Biochemist: The target is an AraC family transcriptional regulator from Pseudomonas sp. v388, possibly just one domain: MMNSITRPLSISQVAQGCSLSRSHFSRAFKKNTGYSPQDWFLHAKIERSKQLLESGMPITQVSLECGFADQSHFTRTFTRKTGQSPMAWRRAQIRD

The starting binder is a nanobody, numbered sequentially along its chain: QVQLQESGGGLVQAGGSLRLSCAASGRTYSTAGMGWFRQAPGKEREFVATVLWGIPATVYADFVKGRFTLSRDNAKNMVYLQMNSLKPEDTAVYYCGAATFRNEDPFGTNPDYWGQGTQVTVSS

Computed backbone of the complex, before any changes:
Amino acid sequence: MMNSITRPLSISQVAQGCSLSRSHFSRAFKKNTGYSPQDWFLHAKIERSKQLLESGMPITQVSLECGFADQSHFTRTFTRKTGQSPMAWRRAQIRD
Amino acid sequence: QVQLQESGGGLVQAGGSLRLSCAASGRTYSTAGMGWFRQAPGKEREFVATVLWGIPATVYADFVKGRFTLSRDNAKNMVYLQMNSLKPEDTAVYYCGAATFRNEDPFGTNPDYWGQGTQVTVSS
């Protein structure tokens, strides 16, 4: 059931649920948001994780709440997208 | 874990306006998006509009773009649907839905949480 956690979001499930063809939904989504559905979801996960790190939530819990398979996956992805590890990010916020 | 409560439904004449509200409570920090869906008698539930976390954008179904405006108040965990120029074909039960970042389908008919729905009836 949780295949989308380990894979990109299923566009066909979203299109069926919104009564739209898969390609029509993707084009409309990107036109309206500037992101493909998959790119948006990753962006949103990273932005939410920044907020949760700043709030002091344990990094293991942050990874789970933001839909990553585990902390290692979260750390790699966060570092790739932001340039800092989650722990380094948290420390940088505290210094101010 | 997340509870959703809709309000603002009712009876309105064609051409009129209604404002729907959806209050979220519980573990709201886990939500990736919140939006509105509707279901008319004998029809499938269909997407209306959603607000997305992390970007300054809303997404509307083609049939409602221009007449409905979605907004949110993050401090209050509220999402609003301002519905103007209502038509009889807009008559439906309107549902608020919320999806977490753990959800495989945050936009579709399979959000993690649903409200109870609020009836909107547009008379001709």
């Amino acid at each position: 059931m949780m295949n989308s956690i380990t894979r990109p979001l299923s566009i066909s499930q979203v299109a069926q649920g919104c009564s739209l063809s898969r390609s029509h939904f993707s084009r409309a989504f990107k036109k309206n948001t500037g992101y493909s559905p998959q790119d948006w979801f990753l962006h949103a996960k990273i932005e939410r994780s920044k907020q949760l790190l700043e709030s002091g939530m344990p990094i293991t819990q942050v990874s789970l709440e933001c839909g990553f398979a585990d902390q290692s996956h979260f750390t790699r992805t966060f570092t790739r997208k932001t340039g800092q590890s989650p722990m380094a990010w948290r420390r940088a916020q505290i210094r101010d | 874990q997340v509870q959703l409560q809709e309000s603002g439904g009712g009876l309105v004449q064609a051409g009129g306006s209604l404002r729907l509200s959806c209050a979220a409570s519980g573990r709201t920090y886990s939500t990736a998006g919140m939006g509105w869906f509707r279901q008319a008698p004998g029809k499938e539930r269909e997407f209306v509009a959603t607000v997305l976390w992390g970007i300054p954008a809303t997404v509307y179904a083609d049939f409602v773009k221009g007449r409905f405006t979605l907004s949110r108040d993050n401090a209050k965990n509220m999402v609003y649907l301002q519905m103007n120029s209502l038509k009889p074909e807009d008559t439906a039960v309107y549902y608020c839905g919320a999806a977490t970042f753990r959800n495989e389908d945050p936009f579709g008919t399979n959000p993690d949480y649903w409200g109870q729905g609020t009836q909107v009836t547009v008379s001709s």

Where do they meet?

Structural biologist: On a mostly helical surface. The binder's CDR2 and CDR3 cover an aromatic patch formed by the target's Phe25, Phe29, Trp40 and Phe41, while CDR1 reaches the target's Arg48, Leu52, Met57 and Glu65. All the structures and outcomes here are computed, and none has been confirmed by experiment.

Biochemist: The opening round replaces binder Trp53 with Tyr and Asp105 with Asn. Trp53 lies against the target's Ala44, Arg48 and Gln51, with a backbone hydrogen bond to Trp40; Asp105 grazes target Val14. Is stronger binding predicted?

Structural biologist: Yes, and this becomes the incumbent, the best design so far. The pose shifts, and Tyr53 keeps the backbone bond while resting on target Ala44, Glu47 and Arg48. Asn105 makes no lasting contact. A smaller, more polar ring may suit those charged neighbours, but removing the charge at 105 could also contribute.

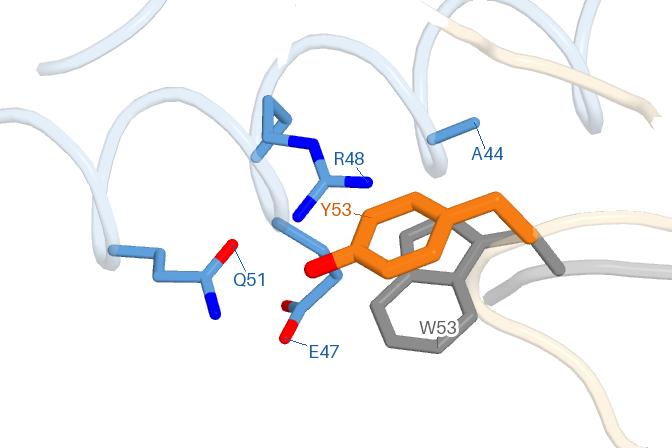
Trp53 to Tyr beside target Ala44, Glu47, Arg48 and Gln51, with the old side chain gray, the new one orange and target residues blue. Only one of the repeated predictions is pictured each time, with dashes for its possible hydrogen bonds; the description keeps to bonds found in a majority of the models.

Biochemist: Next is binder Leu52 to Ala. The leucine sits against target Phe29 and Trp40. Which way does predicted binding move?

Structural biologist: Downward. Ala52 reaches only Trp40. In the shifted pose, binder Ile55 picks up target His43, but Tyr53 loses its backbone bond and its contact with target Ala44. A methyl group is probably too small to fill the space between the aromatic rings.

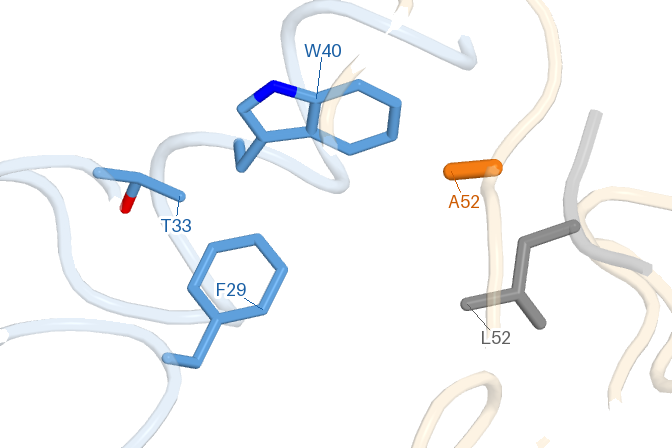
Leu52 to Ala, with target Phe29, Thr33 and Trp40.

Biochemist: Binder Ile55, which touches target Thr33, Tyr35 and Trp40, becomes Leu. Is the interaction likely to be reinforced?

Structural biologist: No, it is predicted to stay much as it is, so isoleucine remains. Leu55 keeps Thr33 and Trp40 but not Tyr35, and binder Gly54 loses its backbone bond to target His43. Either hydrophobic shape seems adequate.

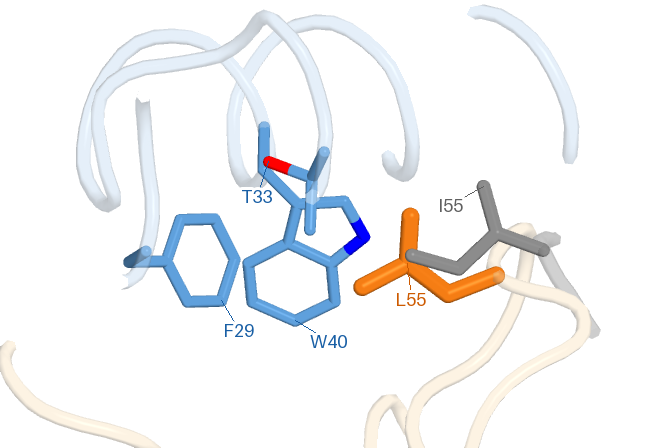
Ile55 to Leu near target Phe29, Thr33 and Trp40, with the old binder overlaid on the new pose.

Biochemist: How would you characterise binder Thr31 to Ile? The threonine only brushes target Arg48.

Structural biologist: Predicted binding improves, and Ile31 joins the incumbent. The pose moves, yet the isoleucine also just brushes Arg48, so its contacts don't explain the gain.

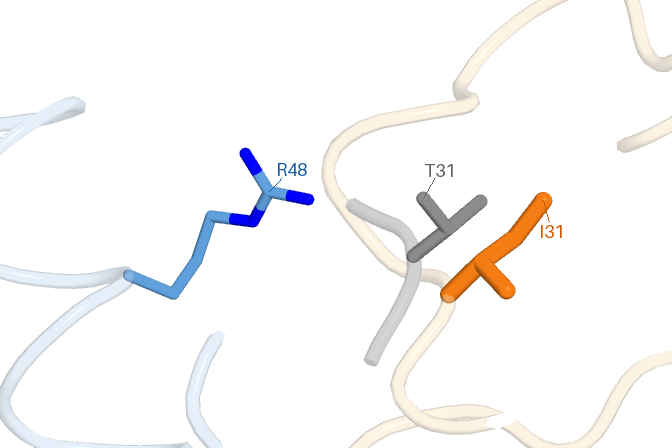
Thr31 to Ile, with target Arg48.

Biochemist: Now binder Ala32 to Asn, Leu52 to Lys and Pro56 to Tyr. Ala32 skims target Trp40 and Phe41, Leu52 rests on Phe29 and Trp40, and Pro56 skims Ile5. Does binding drop?

Structural biologist: Yes, sharply in the prediction, and the complex cannot be placed reliably. Burying lysine's charge among aromatic rings is a plausible cause, though the other replacements may share the blame.

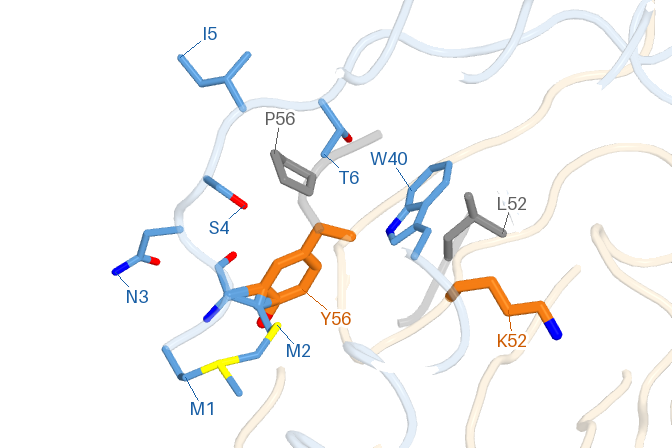
Leu52 to Lys and Pro56 to Tyr, with target Met1 through Thr6 and Trp40.

Biochemist: Binder Thr58 makes a backbone hydrogen bond to target Thr6. Does Thr58 to Ala strengthen binding?

Structural biologist: No, predicted binding about matches the incumbent's, which stands. Ala58 loses that bond and merely grazes target Leu9, suggesting the bond contributes little.

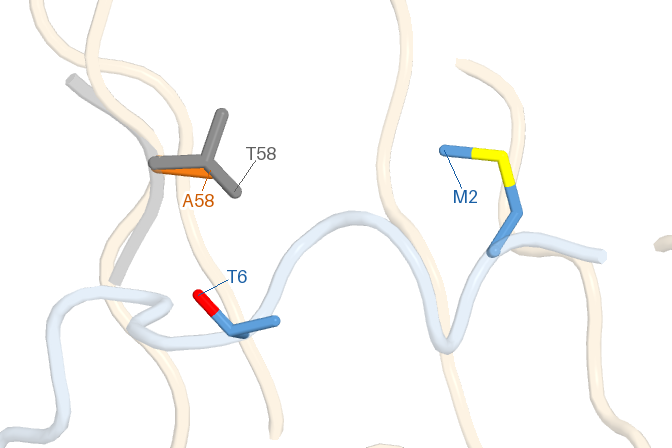
Thr58 to Ala, with target Met2 and Thr6.

Biochemist: Binder Thr109 has no persistent target contact. What direction does binding take with Thr109 to Asp?

Structural biologist: No clear change is predicted, and threonine stays. Asp109 finds no steady partner either, so its charge presumably remains in solvent.

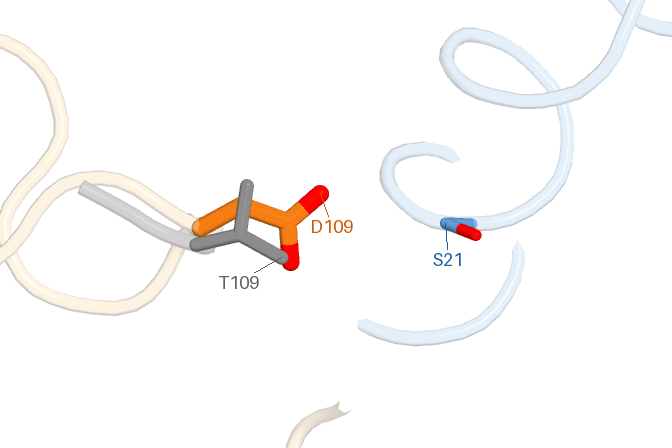
Thr109 to Asp near target Ser21, with the old binder overlaid on the new pose.

Biochemist: Take binder Tyr29 to Arg with Pro106 to Glu. Tyr29 lies on the target's Leu52, Met57 and Glu65 and makes a backbone bond to Arg48; Pro106 lies on target Trp40 and Phe41. Is the interaction likely to be reinforced?

Structural biologist: No, it is predicted to be badly undermined, with no dependable pose. Both replacements put charges onto largely hydrophobic surfaces, and either could be responsible.

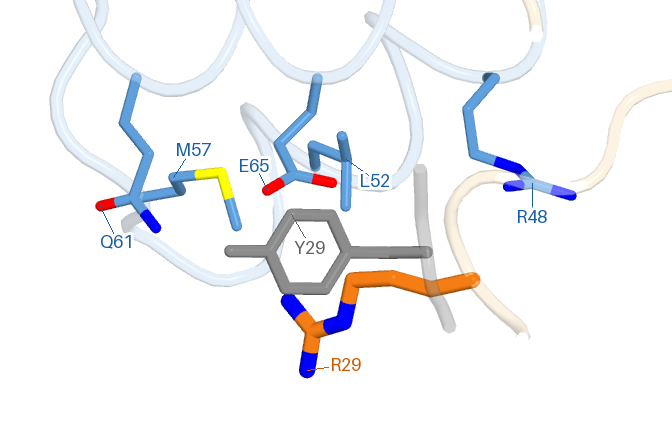
Tyr29 to Arg, with target Arg48, Leu52, Met57, Gln61 and Glu65.

Biochemist: What is the outcome of binder Ile31 to Asp with Thr58 to His? Ile31 lightly touches target Arg48, and Thr58 has its backbone bond to Thr6.

Structural biologist: Predicted binding is severely impaired, and the binder's placement becomes uncertain. An aspartate near arginine might look attractive, but no benefit shows here. The replacements' effects can't be separated.

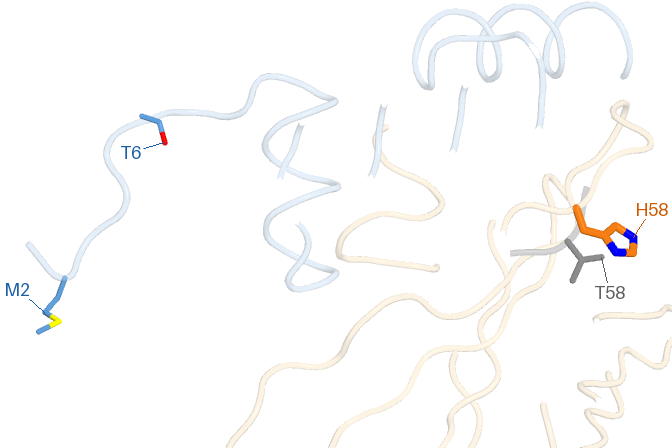
Thr58 to His, with target Met2 and Thr6.

Biochemist: This round combines binder Leu52 to Ile, Phe101 to His and Phe107 to Met. Leu52 and Phe107 share target Phe29 and Trp40, and Phe107 also meets Phe25. Phe101 nestles against target Ala44, Lys45, Arg48 and Cys66. Does binding fall?

Structural biologist: Yes, the predicted fall is steep, and no trustworthy pose emerges. Changing the shape or polarity of these hydrophobic residues together probably disrupts the heart of the interface, though none can be singled out.

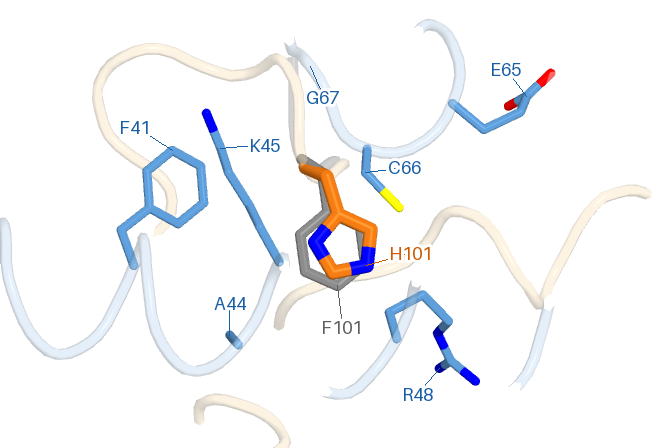
Phe101 to His, overlaid on the earlier design's pose, with target residues including Ala44, Lys45, Arg48 and Cys66.

Biochemist: Binder Thr100 and Asn103 both just reach target Phe41. Do Thr100 to Asn and Asn103 to Leu bring stronger binding?

Structural biologist: No, predicted binding weakens. Both still only graze Phe41, and the shifted pose brings binder Arg102 against target Leu64. Those contacts don't account for the loss.

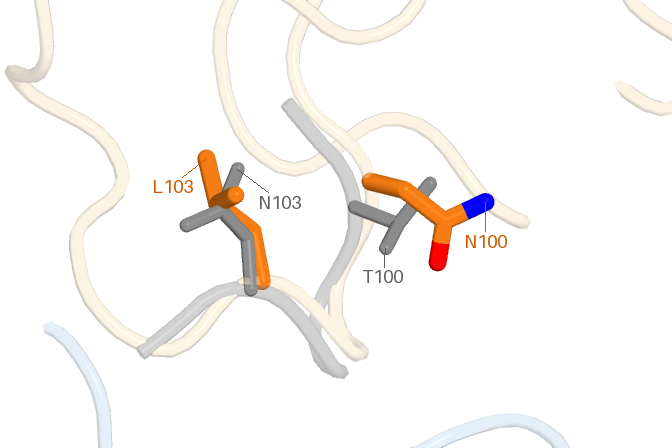
Asn103 to Leu and Thr100 to Asn, with no target residue close enough to be drawn.

Biochemist: Next come binder Leu52 to Ile and Tyr53 to Trp. Leu52 touches target Phe29 and Trp40. Tyr53 touches target Ala44, Glu47 and Arg48, with hydrogen bonds to Trp40 and Gln51. Which way does binding go?

Structural biologist: Far downward, by prediction. Ile52 has no steady contact, and Trp53 only skims Ala44 and Arg48. Binder Phe101 gains target Phe41, but Gly54, Ile55 and Ala57 all lose contacts. Since tryptophan sat well in the starting design, I suspect isoleucine's branching near the backbone, although this round doesn't isolate it.

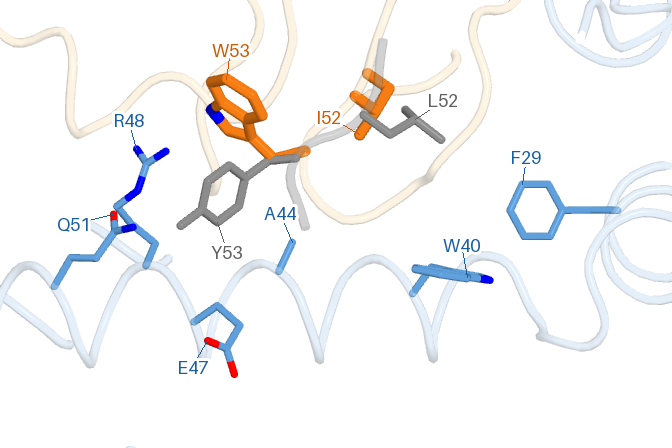
Tyr53 to Trp and Leu52 to Ile, with target Phe29, Trp40, Ala44, Glu47, Arg48 and Gln51.

Biochemist: Consider binder Gly33 to Leu, Thr58 to Ala and Glu104 to Pro. Only Thr58 has a steady contact, its backbone bond to target Thr6. Is the interaction likely to be reinforced?

Structural biologist: Yes, that is the prediction, and all three enter the incumbent. Leu33 now lies against target Trp40, which binder Pro106 leaves as the pose adjusts. Ala58 and Pro104 make no lasting contact. Ala58 alone changed little earlier, so the likelier contributors are leucine covering the tryptophan and proline stiffening CDR3.

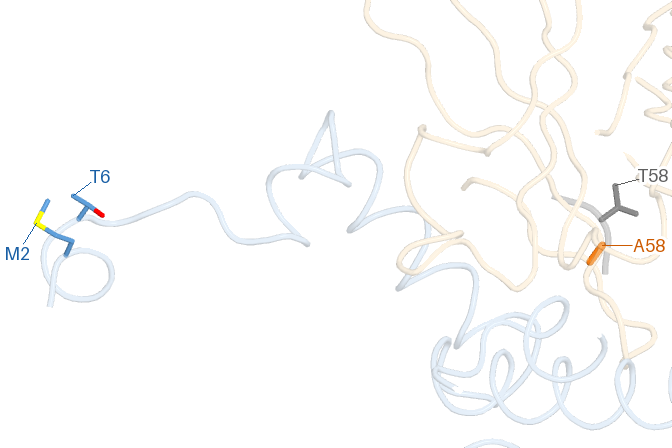
Thr58 to Ala, with target Met2 and Thr6.

Biochemist: How do binder Tyr29 to Asp and Leu33 to Val fare? Tyr29 spans the target's Arg48, Leu52, Met57 and Glu65, and Leu33 sits on Trp40.

Structural biologist: Predicted binding is impaired. Val33 still reaches Trp40. Asp29 keeps the backbone bond to Arg48 and adds a salt bridge there, but abandons its other partners. Binder Arg102 gains polar bonds to target Leu64 and Glu65, while Tyr53 and Gly54 lose contacts. The new charge pairs apparently fail to repay the lost packing, though valine may also matter.

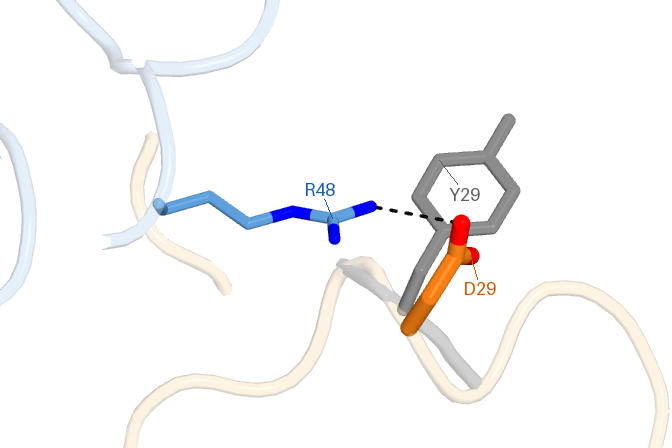
Tyr29 to Asp beside target Arg48, with the old binder overlaid on the new pose.

Biochemist: Binder Arg27 forms a salt bridge with target Glu65. Does binding drop with Arg27 to Lys?

Structural biologist: No, it is predicted to hold about steady, and arginine stays. Lys27 only just reaches Glu65, so the bridge seems to add little, perhaps because water competes for it.

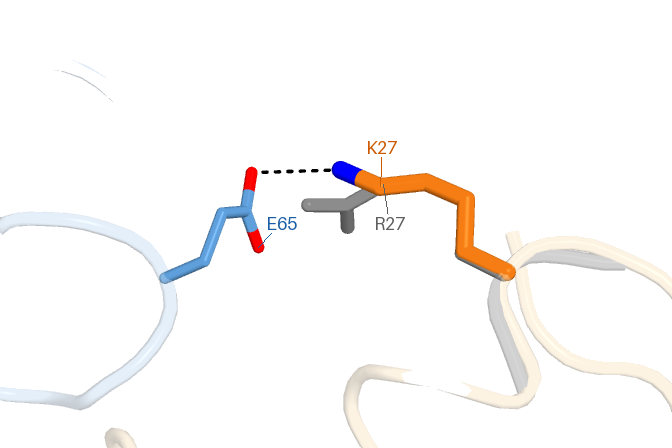
Arg27 to Lys beside target Glu65, with the old binder overlaid on the new pose.

Biochemist: Neither binder Gly108 nor Thr109 steadily touches the target. Do Gly108 to Gln and Thr109 to Pro give stronger binding?

Structural biologist: No, predicted binding is much weaker. The new residues brush target Arg7 through Ser10, while binder Gly54 and Ala57 lose target His43 and Thr33, respectively. Removing glycine and adding proline both restrict the backbone, which may distort CDR3.

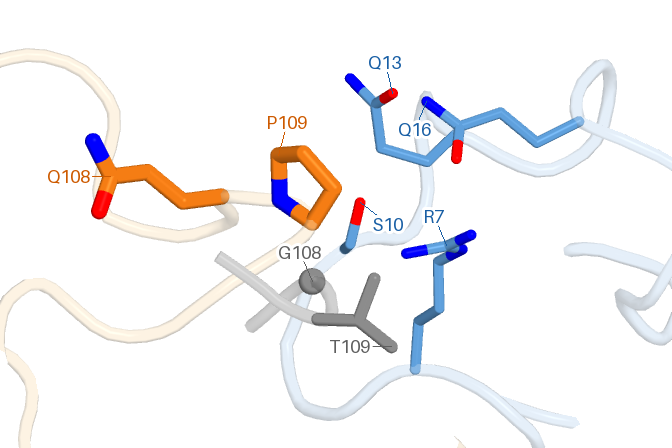
Thr109 to Pro and Gly108 to Gln near target Arg7, Ser10, Gln13 and Gln16, with the old binder overlaid on the new pose.

Biochemist: Binder Val59 touches target Phe29, and Pro106 touches Phe41. Which direction does binding take with Val59 to Ile and Pro106 to Asp?

Structural biologist: Predicted binding deteriorates. Ile59 adds target Thr33, but Asp106 has no steady contact, and binder Phe107 trades target Phe25 and Phe29 for Gln38. Proline may help hold Phe107 on the aromatic patch, though an effect of Ile59 can't be excluded.

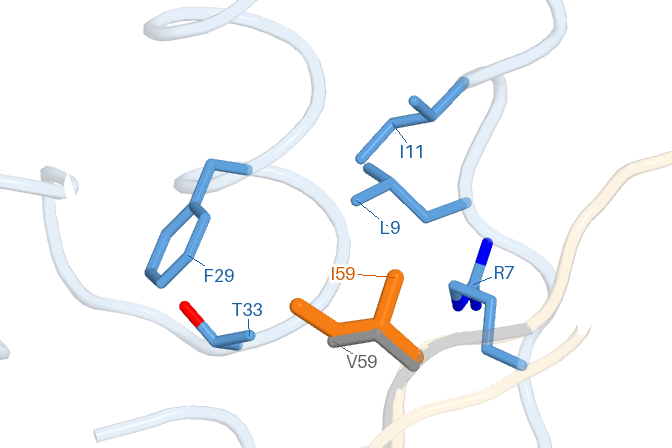
Val59 to Ile near target residues including Phe29 and Thr33, with the old binder overlaid on the new pose.

Biochemist: Is binder Thr109 to Arg likely to reinforce the interaction? The threonine still has no regular partner.

Structural biologist: No, predicted binding is left much as it is, and the incumbent stands. Arg109 only brushes target Gln16. Tolerating either charge suggests an exposed position.

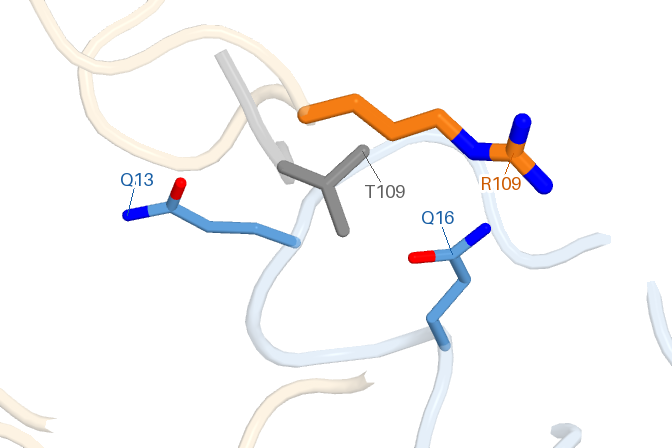
Thr109 to Arg near target Gln13 and Gln16, with the old binder overlaid on the new pose.

Biochemist: Which design comes out best overall?

Structural biologist: The one carrying Ile31, Leu33, Tyr53, Ala58, Pro104 and Asn105. Its interface is confidently modelled, and its predicted binding is far better than the start's: QVQLQESGGGLVQAGGSLRLSCAASGRTYSIALMGWFRQAPGKEREFVATVLYGIPAAVYADFVKGRFTLSRDNAKNMVYLQMNSLKPEDTAVYYCGAATFRNPNPFGTNPDYWGQGTQVTVSS

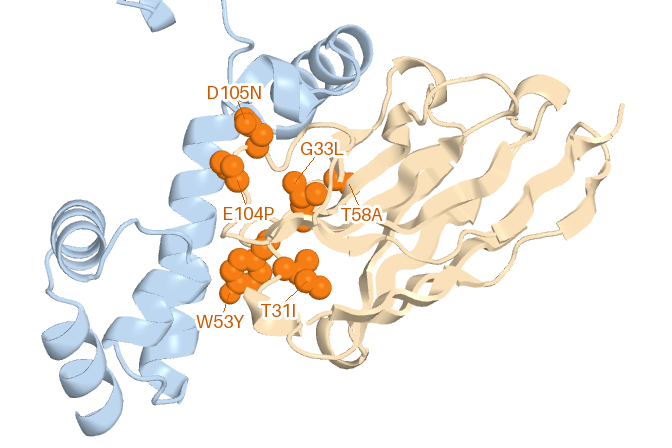
The final complex, with the target pale blue, the binder pale orange and side chains that differ from the start as orange spheres.

Biochemist: So what does this target want from a binder?

Structural biologist: The predictions favor hydrophobic cover for its aromatic patch, supplied by binder Leu33, Leu52, Ile55, Val59, Pro106 and Phe107. Leucine at 52 has the clearest support, since every variant replacing it fares worse, while 55 accepts leucine or isoleucine. Along the neighbouring helices they favor aromatic rings: binder Tyr53 and Phe101 around target Ala44 and Arg48, and Tyr29 over the target's Leu52 and Met57. Binder Tyr53 and Gly54 add backbone bonds to target Trp40 and His43. Isoleucine is preferred to threonine at 31, for reasons the contacts leave open.

The salt bridge from binder Arg27, the backbone bond from Thr58 and the charge at 109 seem to matter little. The predictions argue against shrinking binder Leu52 and, with the caution that these changes came in combinations, against placing charges at 29, 52 or 106 or restricting the backbone at 108 and 109.